Student: The target is bacterial 4-oxalocrotonate tautomerase: MPYLNIKVSGEPSQAICEDVARTLTSLTAELLGKKPELTAVVVESVPVGRWFIGGASLASKDTSSFYLEIKITCGTNTKQQKAEYIRAIFSAMEGLLGKQDEASYIVIHEVNADAWGYQGMTQEYRFIAASNSVGGKL

The starting nanobody is: ELQLVESGGGLVQAGGSLTVSCAASGFTMRYSVVGWSRQAPGKERELVAYIDLFGEIDYEDTVKGRFTISRDNAKNTLYLQMNSLKPEDTAMYYCARVGRHTKRPLYWGQGTQVTVSG

In silico complex, binder last:
């Protein structure tokens, strides 16, 4: 269900990228209640000379950064869940990638249930089609 | 503010046991890679053991079978139970947040001294 796109500065190894994807899938399931088998993660790398914070490149600052976008359905997660998710992800990325610049952002995009979906069906359709369960899990 | 506070060090005879602990604040151990490093006099600091957010544990070869790392997520506390202690285990023991792939501490505490006599 959720779609995650993460940019990582530098040239992370395939093993690091796999651990990033595993970690994002696991924390998204644990903290946001999303199904791991339907969690999609795309990992992109960005050269340190093309990433700027405060007008200076990461190369010149001798630092690293990441940027996470996650899409979820509106109304399926509380403020407290989202706050814990943002905290947990930042902590986990420091463990996997090393020290990260404080200006590493995590954005949670909440999308109306009729405006996205998977396998050619909206999340709203899937909610209506689900047996007798309403709210909380979309 | 991030803090790691070690305790439980002391003097112990060779063959004895000792448990050191680390109370963390400013971050959640459950979502981190945490571990123990040690520095013997005149030696470089070395990673002894770590536990990751998946529950996977790794030990340095010289302590395998003698040391046990554990974590209490409810107390945000890390432990190292050290059995069958040898004089060469004498070191300052540091609790640390660890880079999973680099195996290098990102942050560490003040340390607790473990001295093994005999």
């Amino acid at each position: 269900m959720p779609y995650l796109n993460i940019k990582v500065s530098g040239e992370p190894s395939q093993a690091i990228c796999e651990d990033v994807a595993r970690t994002l899938t696991s924390l998204t399931a644990e903290l946001l209640g999303k199904k791991p088998e339907l969690t999609a993660v795309v990992v992109e790398s960005v050269p340190v000379g093309r990433w700027f914070i405060g007008g200076a490149s990461l190369a010149s600052k001798d630092t690293s950064s990441f940027y996470l976008e996650i899409k979820i359905t509106c109304g399926t997660n509380t403020k407290q869940q989202k706050a814990e998710y943002i905290r947990a992800i930042f902590s986990a990325m420091e463990g996997l990638l090393g020290k990260q610049d404080e200006a590493s952002y995590i954005v949670i995009h909440e999308v109306n249930a009729d405006a996205w979906g998977y396998q050619g069906m909206t999340q709203e359709y899937r909610f209506i089609a689900a047996s007798n369960s309403v709210g909380g899990k979309l | 503010e991030l803090q790691l506070v070690e305790s439980g060090g002391g003097l112990v005879q060779a063959g004895g046991s000792l448990t050191v602990s680390c109370a963390a604040s400013g971050f959640t151990m459950r979502y981190s890679v945490v571990g123990w490093s040690r520095q013997a006099p005149g030696k470089e600091r070395e990673l002894v053991a770590y536990i990751d957010l998946f529950g996977e544990i790794d030990y340095e070869d010289t302590v395998k079978g003698r040391f046990t790392i554990s974590r209490d997520n409810a107390k945000n506390t890390l432990y190292l139970q050290m059995n069958s202690l040898k004089p060469e285990d004498t070191a300052m023991y540091y609790c640390a947040r660890v880079g999973r792939h680099t195996k290098r501490p990102l942050y560490w505490g003040q340390g607790t001294q473990v001295t093994v006599s005999g």

Tutor: Every structure and every effect on binding here comes from computation rather than experiment.

Student: Numbering each chain sequentially, what does the binder mutation p.Leu53Asn do?

Tutor: It is expected to reduce affinity. Leu53, in CDR2, packs against the target's Leu27, and the variant has no reliable binding pose. A polar amide probably suits that greasy neighbour poorly.

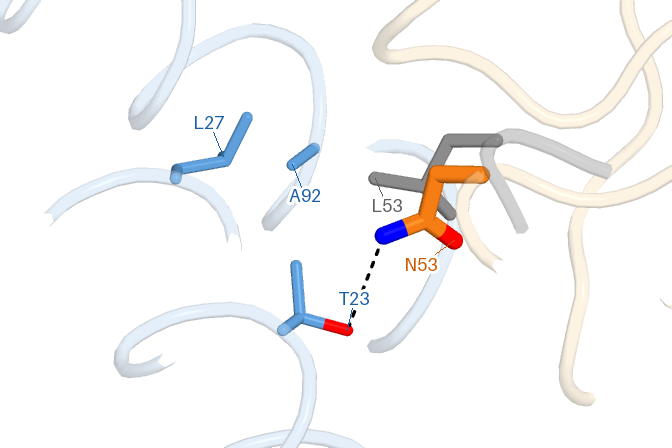
The p.Leu53Asn site, with the old side chain gray, the new one orange, and target residues Thr23, Leu27 and Ala92 blue. Only one of the repeated predictions is pictured each time, with dashes for its possible hydrogen bonds; only those that persist from model to model count as bonds in the text.

Student: What about p.Thr28Phe + p.Arg30Trp + p.Gly99Asp + p.Tyr107Phe?

Tutor: Affinity is expected to fall sharply. Tryptophan cannot reproduce Arg30's salt bridge to target Glu30, nor phenylalanine Tyr107's hydrogen bond to target Lys99. Thr28 and Gly99 only graze the target. With the new pose uncertain, no single mutation can be blamed.

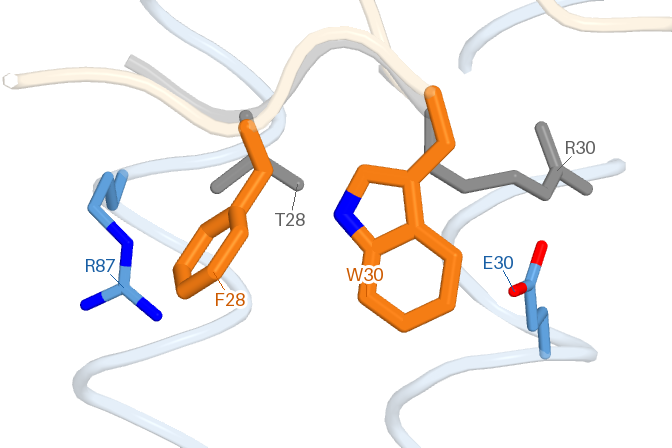
The p.Thr28Phe + p.Arg30Trp sites, overlaid on the earlier pose, with target Glu30 and Arg87.

Student: And p.Phe54Leu + p.His101Arg?

Tutor: This pair is expected to reduce affinity greatly. Phe54 rests on target Arg22 and Thr23, while His101, in CDR3, touches target Ile16 and hydrogen-bonds to Asp19. The variant cannot be placed reliably; perhaps flat rings fit these sites better.

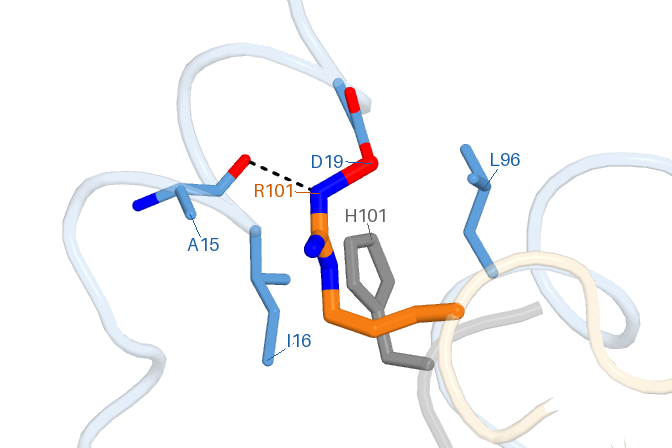
The p.His101Arg site with target Ala15, Ile16, Asp19 and Leu96.

Student: How does p.Tyr31Asp fare?

Tutor: A large reduction in affinity is expected. Tyr31, in CDR1, lies against target Leu27, Leu31 and Ala88. No dependable pose emerges with aspartate, plausibly because burying a charge in that hydrophobic patch is costly.

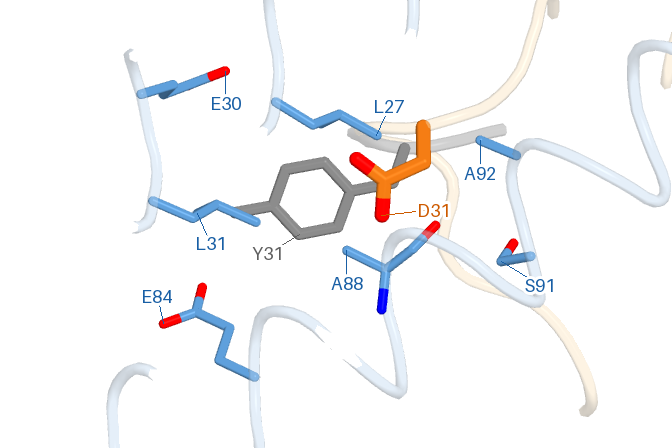
The p.Tyr31Asp site with target Leu27, Glu30, Leu31 and Ala88.

Student: What happens with p.Tyr31Arg + p.Leu53Lys?

Tutor: It is expected to reduce affinity substantially. Both original residues touch target Leu27, and both replacements are positive. The new contacts are uncertain, but the patch seems to dislike charge of either sign.

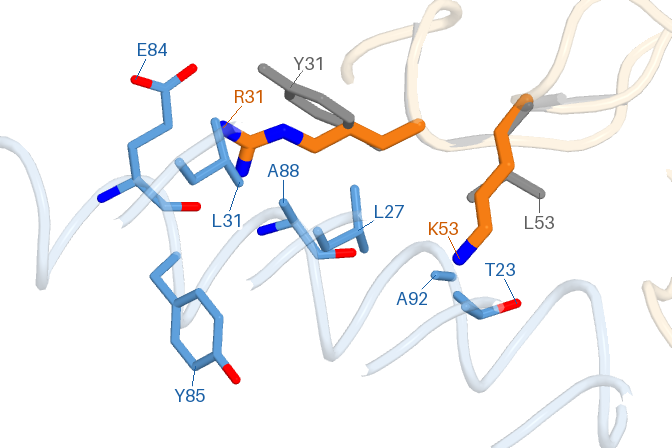
The p.Tyr31Arg + p.Leu53Lys sites, overlaid on the earlier pose, with target Thr23, Leu27, Leu31 and Ala88.

Student: And p.Arg30His + p.Arg97Ser + p.His101Leu + p.Leu106Tyr?

Tutor: Expected affinity drops steeply, with no trustworthy pose. The variant removes the arginines that pair with target Glu30 and Glu94, along with the histidine that bonds to target Asp19. Binder Leu106 makes only glancing contact, so the combined polar losses are the likelier cause.

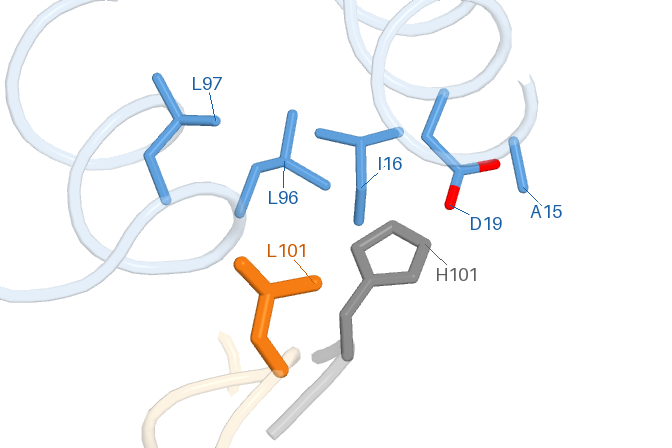
The p.His101Leu site with target Ile16, Asp19 and Leu96.

Student: What does p.Arg100Lys do?

Tutor: It is expected to enhance affinity greatly, and this variant replaces the starting design as the reference. Lysine gives up arginine's packing on target Asp19 and Leu96 but keeps the Asp19 salt bridge and the backbone hydrogen bond to target Gly95. It also stays near the like charge of target Arg22.

Elsewhere, binder Tyr31 gains a hydrogen bond to target Glu30 and backbone hydrogen bonds with Ser91 and Ala92. The slimmer side chain in CDR3 may let CDR1 settle more closely.

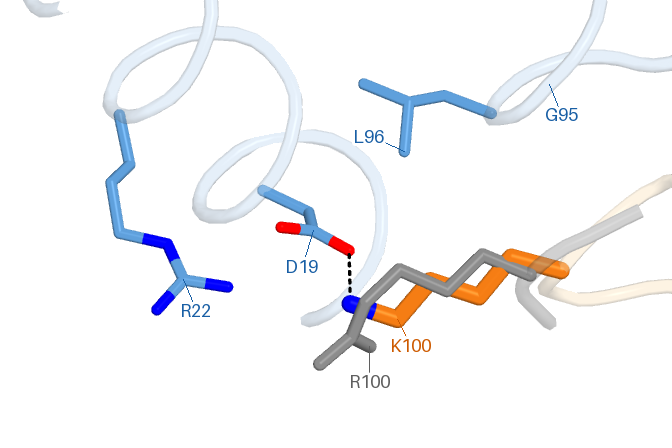
The p.Arg100Lys site with target Asp19, Arg22, Gly95 and Leu96.

Student: From that reference, what about p.Arg30Lys + p.Tyr31Arg + p.Val33Ile + p.Asp52Leu?

Tutor: Much lower affinity is expected, and the binding geometry is unresolved. In the reference, Val33 packs against target Gly95, and Asp52 just brushes target Arg22. Trading the well-connected Tyr31 for a charge is a plausible cause, though it is not isolated.

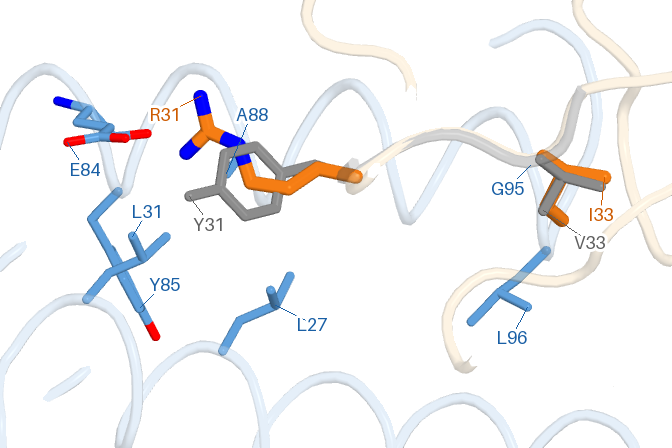
The p.Tyr31Arg + p.Val33Ile sites, overlaid on the earlier pose, with target Leu27, Leu31, Ala88 and Gly95.

Student: And p.Phe54Leu + p.Val98Ile + p.Lys100Leu + p.His101Arg?

Tutor: These are expected to reduce affinity severely. Val98 hardly meets the target, but Leu100 cannot form a salt bridge with target Asp19, and the rings at binder positions 54 and 101 disappear again. There is no credible pose to show what replaces their contacts.

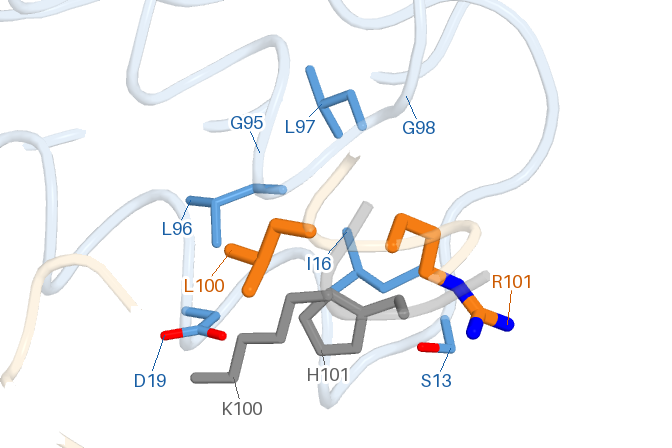
The p.Lys100Leu + p.His101Arg sites, overlaid on the earlier pose, with target Ile16, Asp19 and Leu96.

Student: How about p.Arg97Lys + p.Leu106Trp?

Tutor: Affinity is expected to stay about the same, so the reference stands. Lys97 keeps the salt bridge to target Glu94 but loses the hydrogen bond to Ser91, as does binder Tyr31's backbone. Trp106 retains packing on target Glu94 and Gly98 and adds Lys99. The gains and losses may cancel.

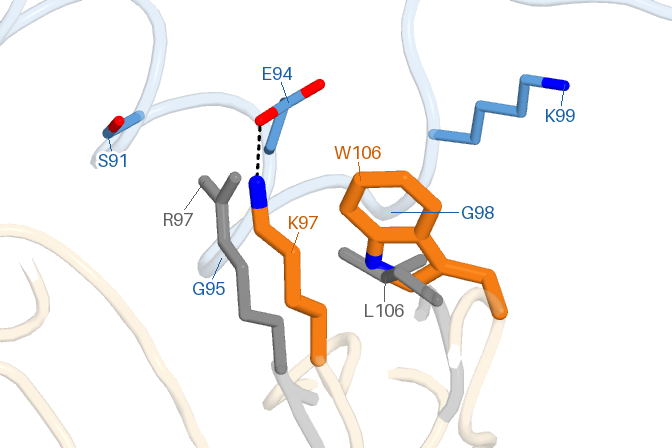
The p.Arg97Lys + p.Leu106Trp sites with target Ser91, Glu94, Gly98 and Lys99.

Student: What follows from p.Ser32Ile + p.Val33Ser?

Tutor: A large loss of affinity is expected. Ile32 lacks serine's hydrogen bond to target Ser91, and Ser33 lacks valine's packing on target Gly95. Binder Tyr31 also loses its bonds to target Glu30, Ser91 and Ala92. Although Lys100 gains some packing, swapping polar and hydrophobic character here appears to unseat CDR1.

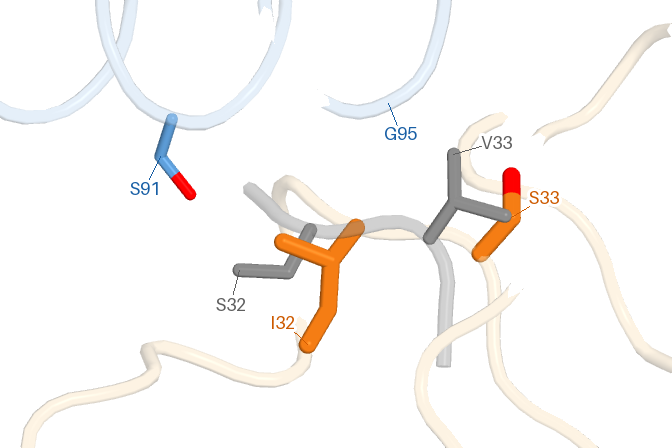
The p.Ser32Ile + p.Val33Ser sites with target Ser91 and Gly95.

Student: And p.His101Ile alone?

Tutor: It is expected to reduce affinity strongly. Isoleucine still touches target Ile16 and Leu96 and adds Leu97, but the packing and hydrogen bond with Asp19 vanish. Tyr31's backbone bond to target Ser91 goes too. Hydrophobic contact apparently cannot substitute for a ring that bonds to Asp19.

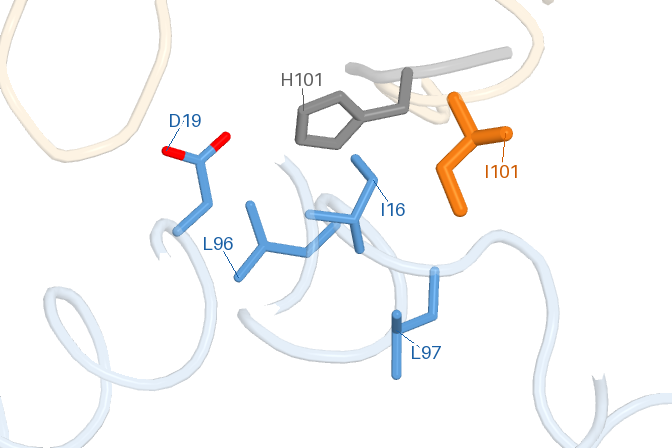
The p.His101Ile site with target Ile16, Asp19, Leu96 and Leu97.

Student: What about p.Leu53Ile + p.His101Tyr?

Tutor: This variant is expected to enhance affinity and becomes the reference. Ile53 reaches target Thr23 and Leu27, whereas leucine in the preceding reference packs only on Thr23. Tyr101 preserves histidine's contacts with target Ile16, Asp19 and Leu96, including the hydrogen bond. The added packing may help, but the mutations' effects cannot be separated.

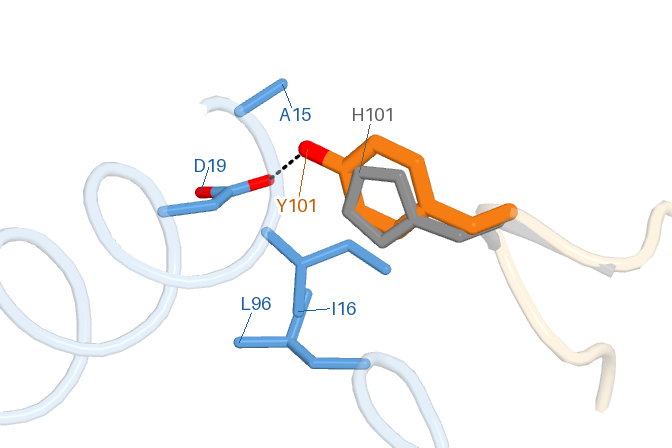
The p.His101Tyr site with target Ala15, Ile16, Asp19 and Leu96.

Student: What does p.Met29Phe do?

Tutor: Expected affinity is essentially unchanged, and the reference stays. Neither side chain holds a steady contact with the target. Binder Phe27 and Thr28 gain packing on target Arg87, while Ile53 loses its packing on target Thr23 and Leu27, possibly an even trade.

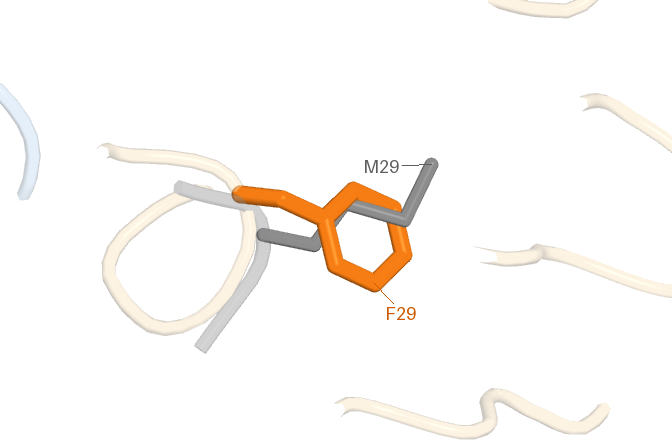
The p.Met29Phe site, with no target residue near enough to draw.

Student: And p.Met29Phe + p.Tyr31Ala + p.Gly99Glu + p.Tyr101His?

Tutor: Together they are expected to enhance affinity, making this the reference. Ala31 keeps contact with target Leu27 and Ala88 but gives up Leu31 and tyrosine's hydrogen bonds. Glu99 packs against target Leu97 and Gly98, where glycine only skims Gly95. His101 touches target Ala15 and Ile16 and still bonds to Asp19. Phe29 has no steady target contact.

Binder Thr28, Arg30 and Tyr107 gain packing on target Ala88, Glu30 and Glu94, respectively. Meanwhile, Ser32 and Arg97 each lose a hydrogen bond to target Ser91, and Ile53 leaves target Leu27. The new packing may outweigh these losses, but no single mutation earns the credit.

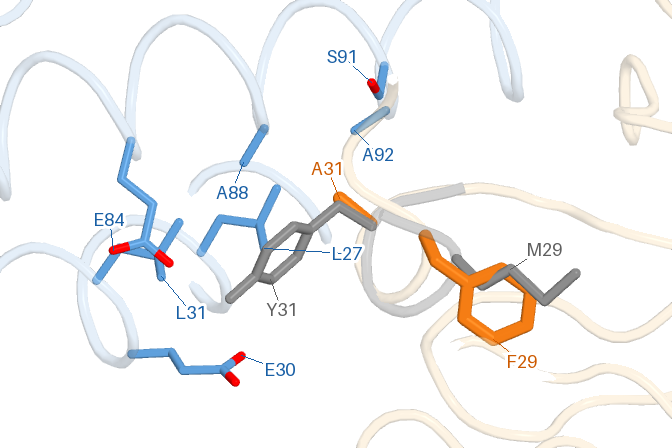
The p.Met29Phe + p.Tyr31Ala sites with target Leu27, Glu30, Leu31 and Ala88.

Student: How does p.Ala31Met compare?

Tutor: It is expected to reduce affinity, so alanine stays. Met31 still touches target Leu27 and Ala88 and adds a backbone hydrogen bond with Ala92. However, binder Thr28, Arg30 and Ile53 lose packing on target Ala88, Glu30 and Thr23. Since the larger tyrosine fits earlier references, methionine's shape or its surroundings may matter more than size alone.

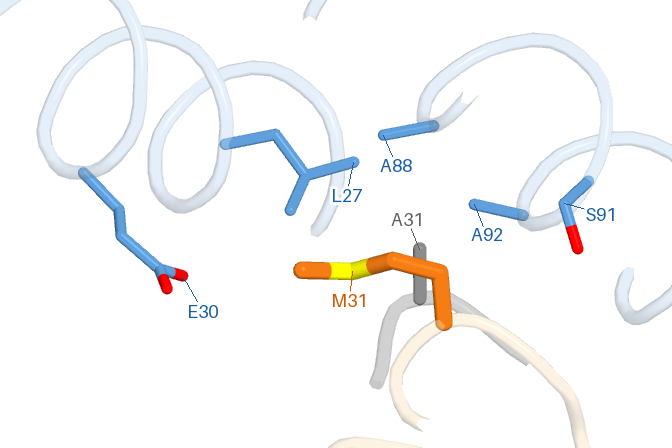
The p.Ala31Met site with target Leu27, Glu30, Ala88 and Ala92.

Student: Which design comes out best overall?

Tutor: The one carrying p.Met29Phe + p.Tyr31Ala + p.Leu53Ile + p.Gly99Glu + p.Arg100Lys. Its interface is confidently modelled, and its expected affinity is far above the starting design's. Its sequence is: ELQLVESGGGLVQAGGSLTVSCAASGFTFRASVVGWSRQAPGKERELVAYIDIFGEIDYEDTVKGRFTISRDNAKNTLYLQMNSLKPEDTAMYYCARVEKHTKRPLYWGQGTQVTVSG

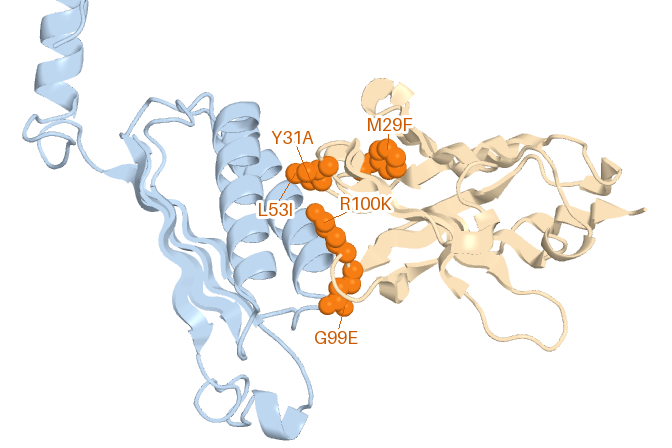
The whole final complex, with the target pale blue, the binder pale orange and side chains that differ from the start as orange spheres.

Student: So what does this target want from a binder?

Tutor: The predictions favor complementary charges around a hydrophobic patch. Binder Arg30 pairs with target Glu30 and Glu84, Glu56 with target Arg22, and Arg97 with target Glu94. At position 100, facing target Asp19, lysine is strongly preferred to arginine. Position 101 does best with a ring that can hydrogen-bond to the same aspartate, either histidine or tyrosine.

For packing, they favor an uncharged residue at 31 against target Leu27 and Ala88, with alanine ahead of methionine. Hydrophobic Ile53 and Phe54 cover the helix around target Thr23, Val33 meets target Gly95, and Glu99, Leu106 and Tyr107 lie along the target stretch from Glu94 to Lys99.

They disfavor charge at binder position 31, a polar residue at 53 and a purely aliphatic one at 101. Swapping the polar and hydrophobic roles of 32 and 33 also fares badly, as does removing the salt bridges, though that evidence comes only from combined mutations.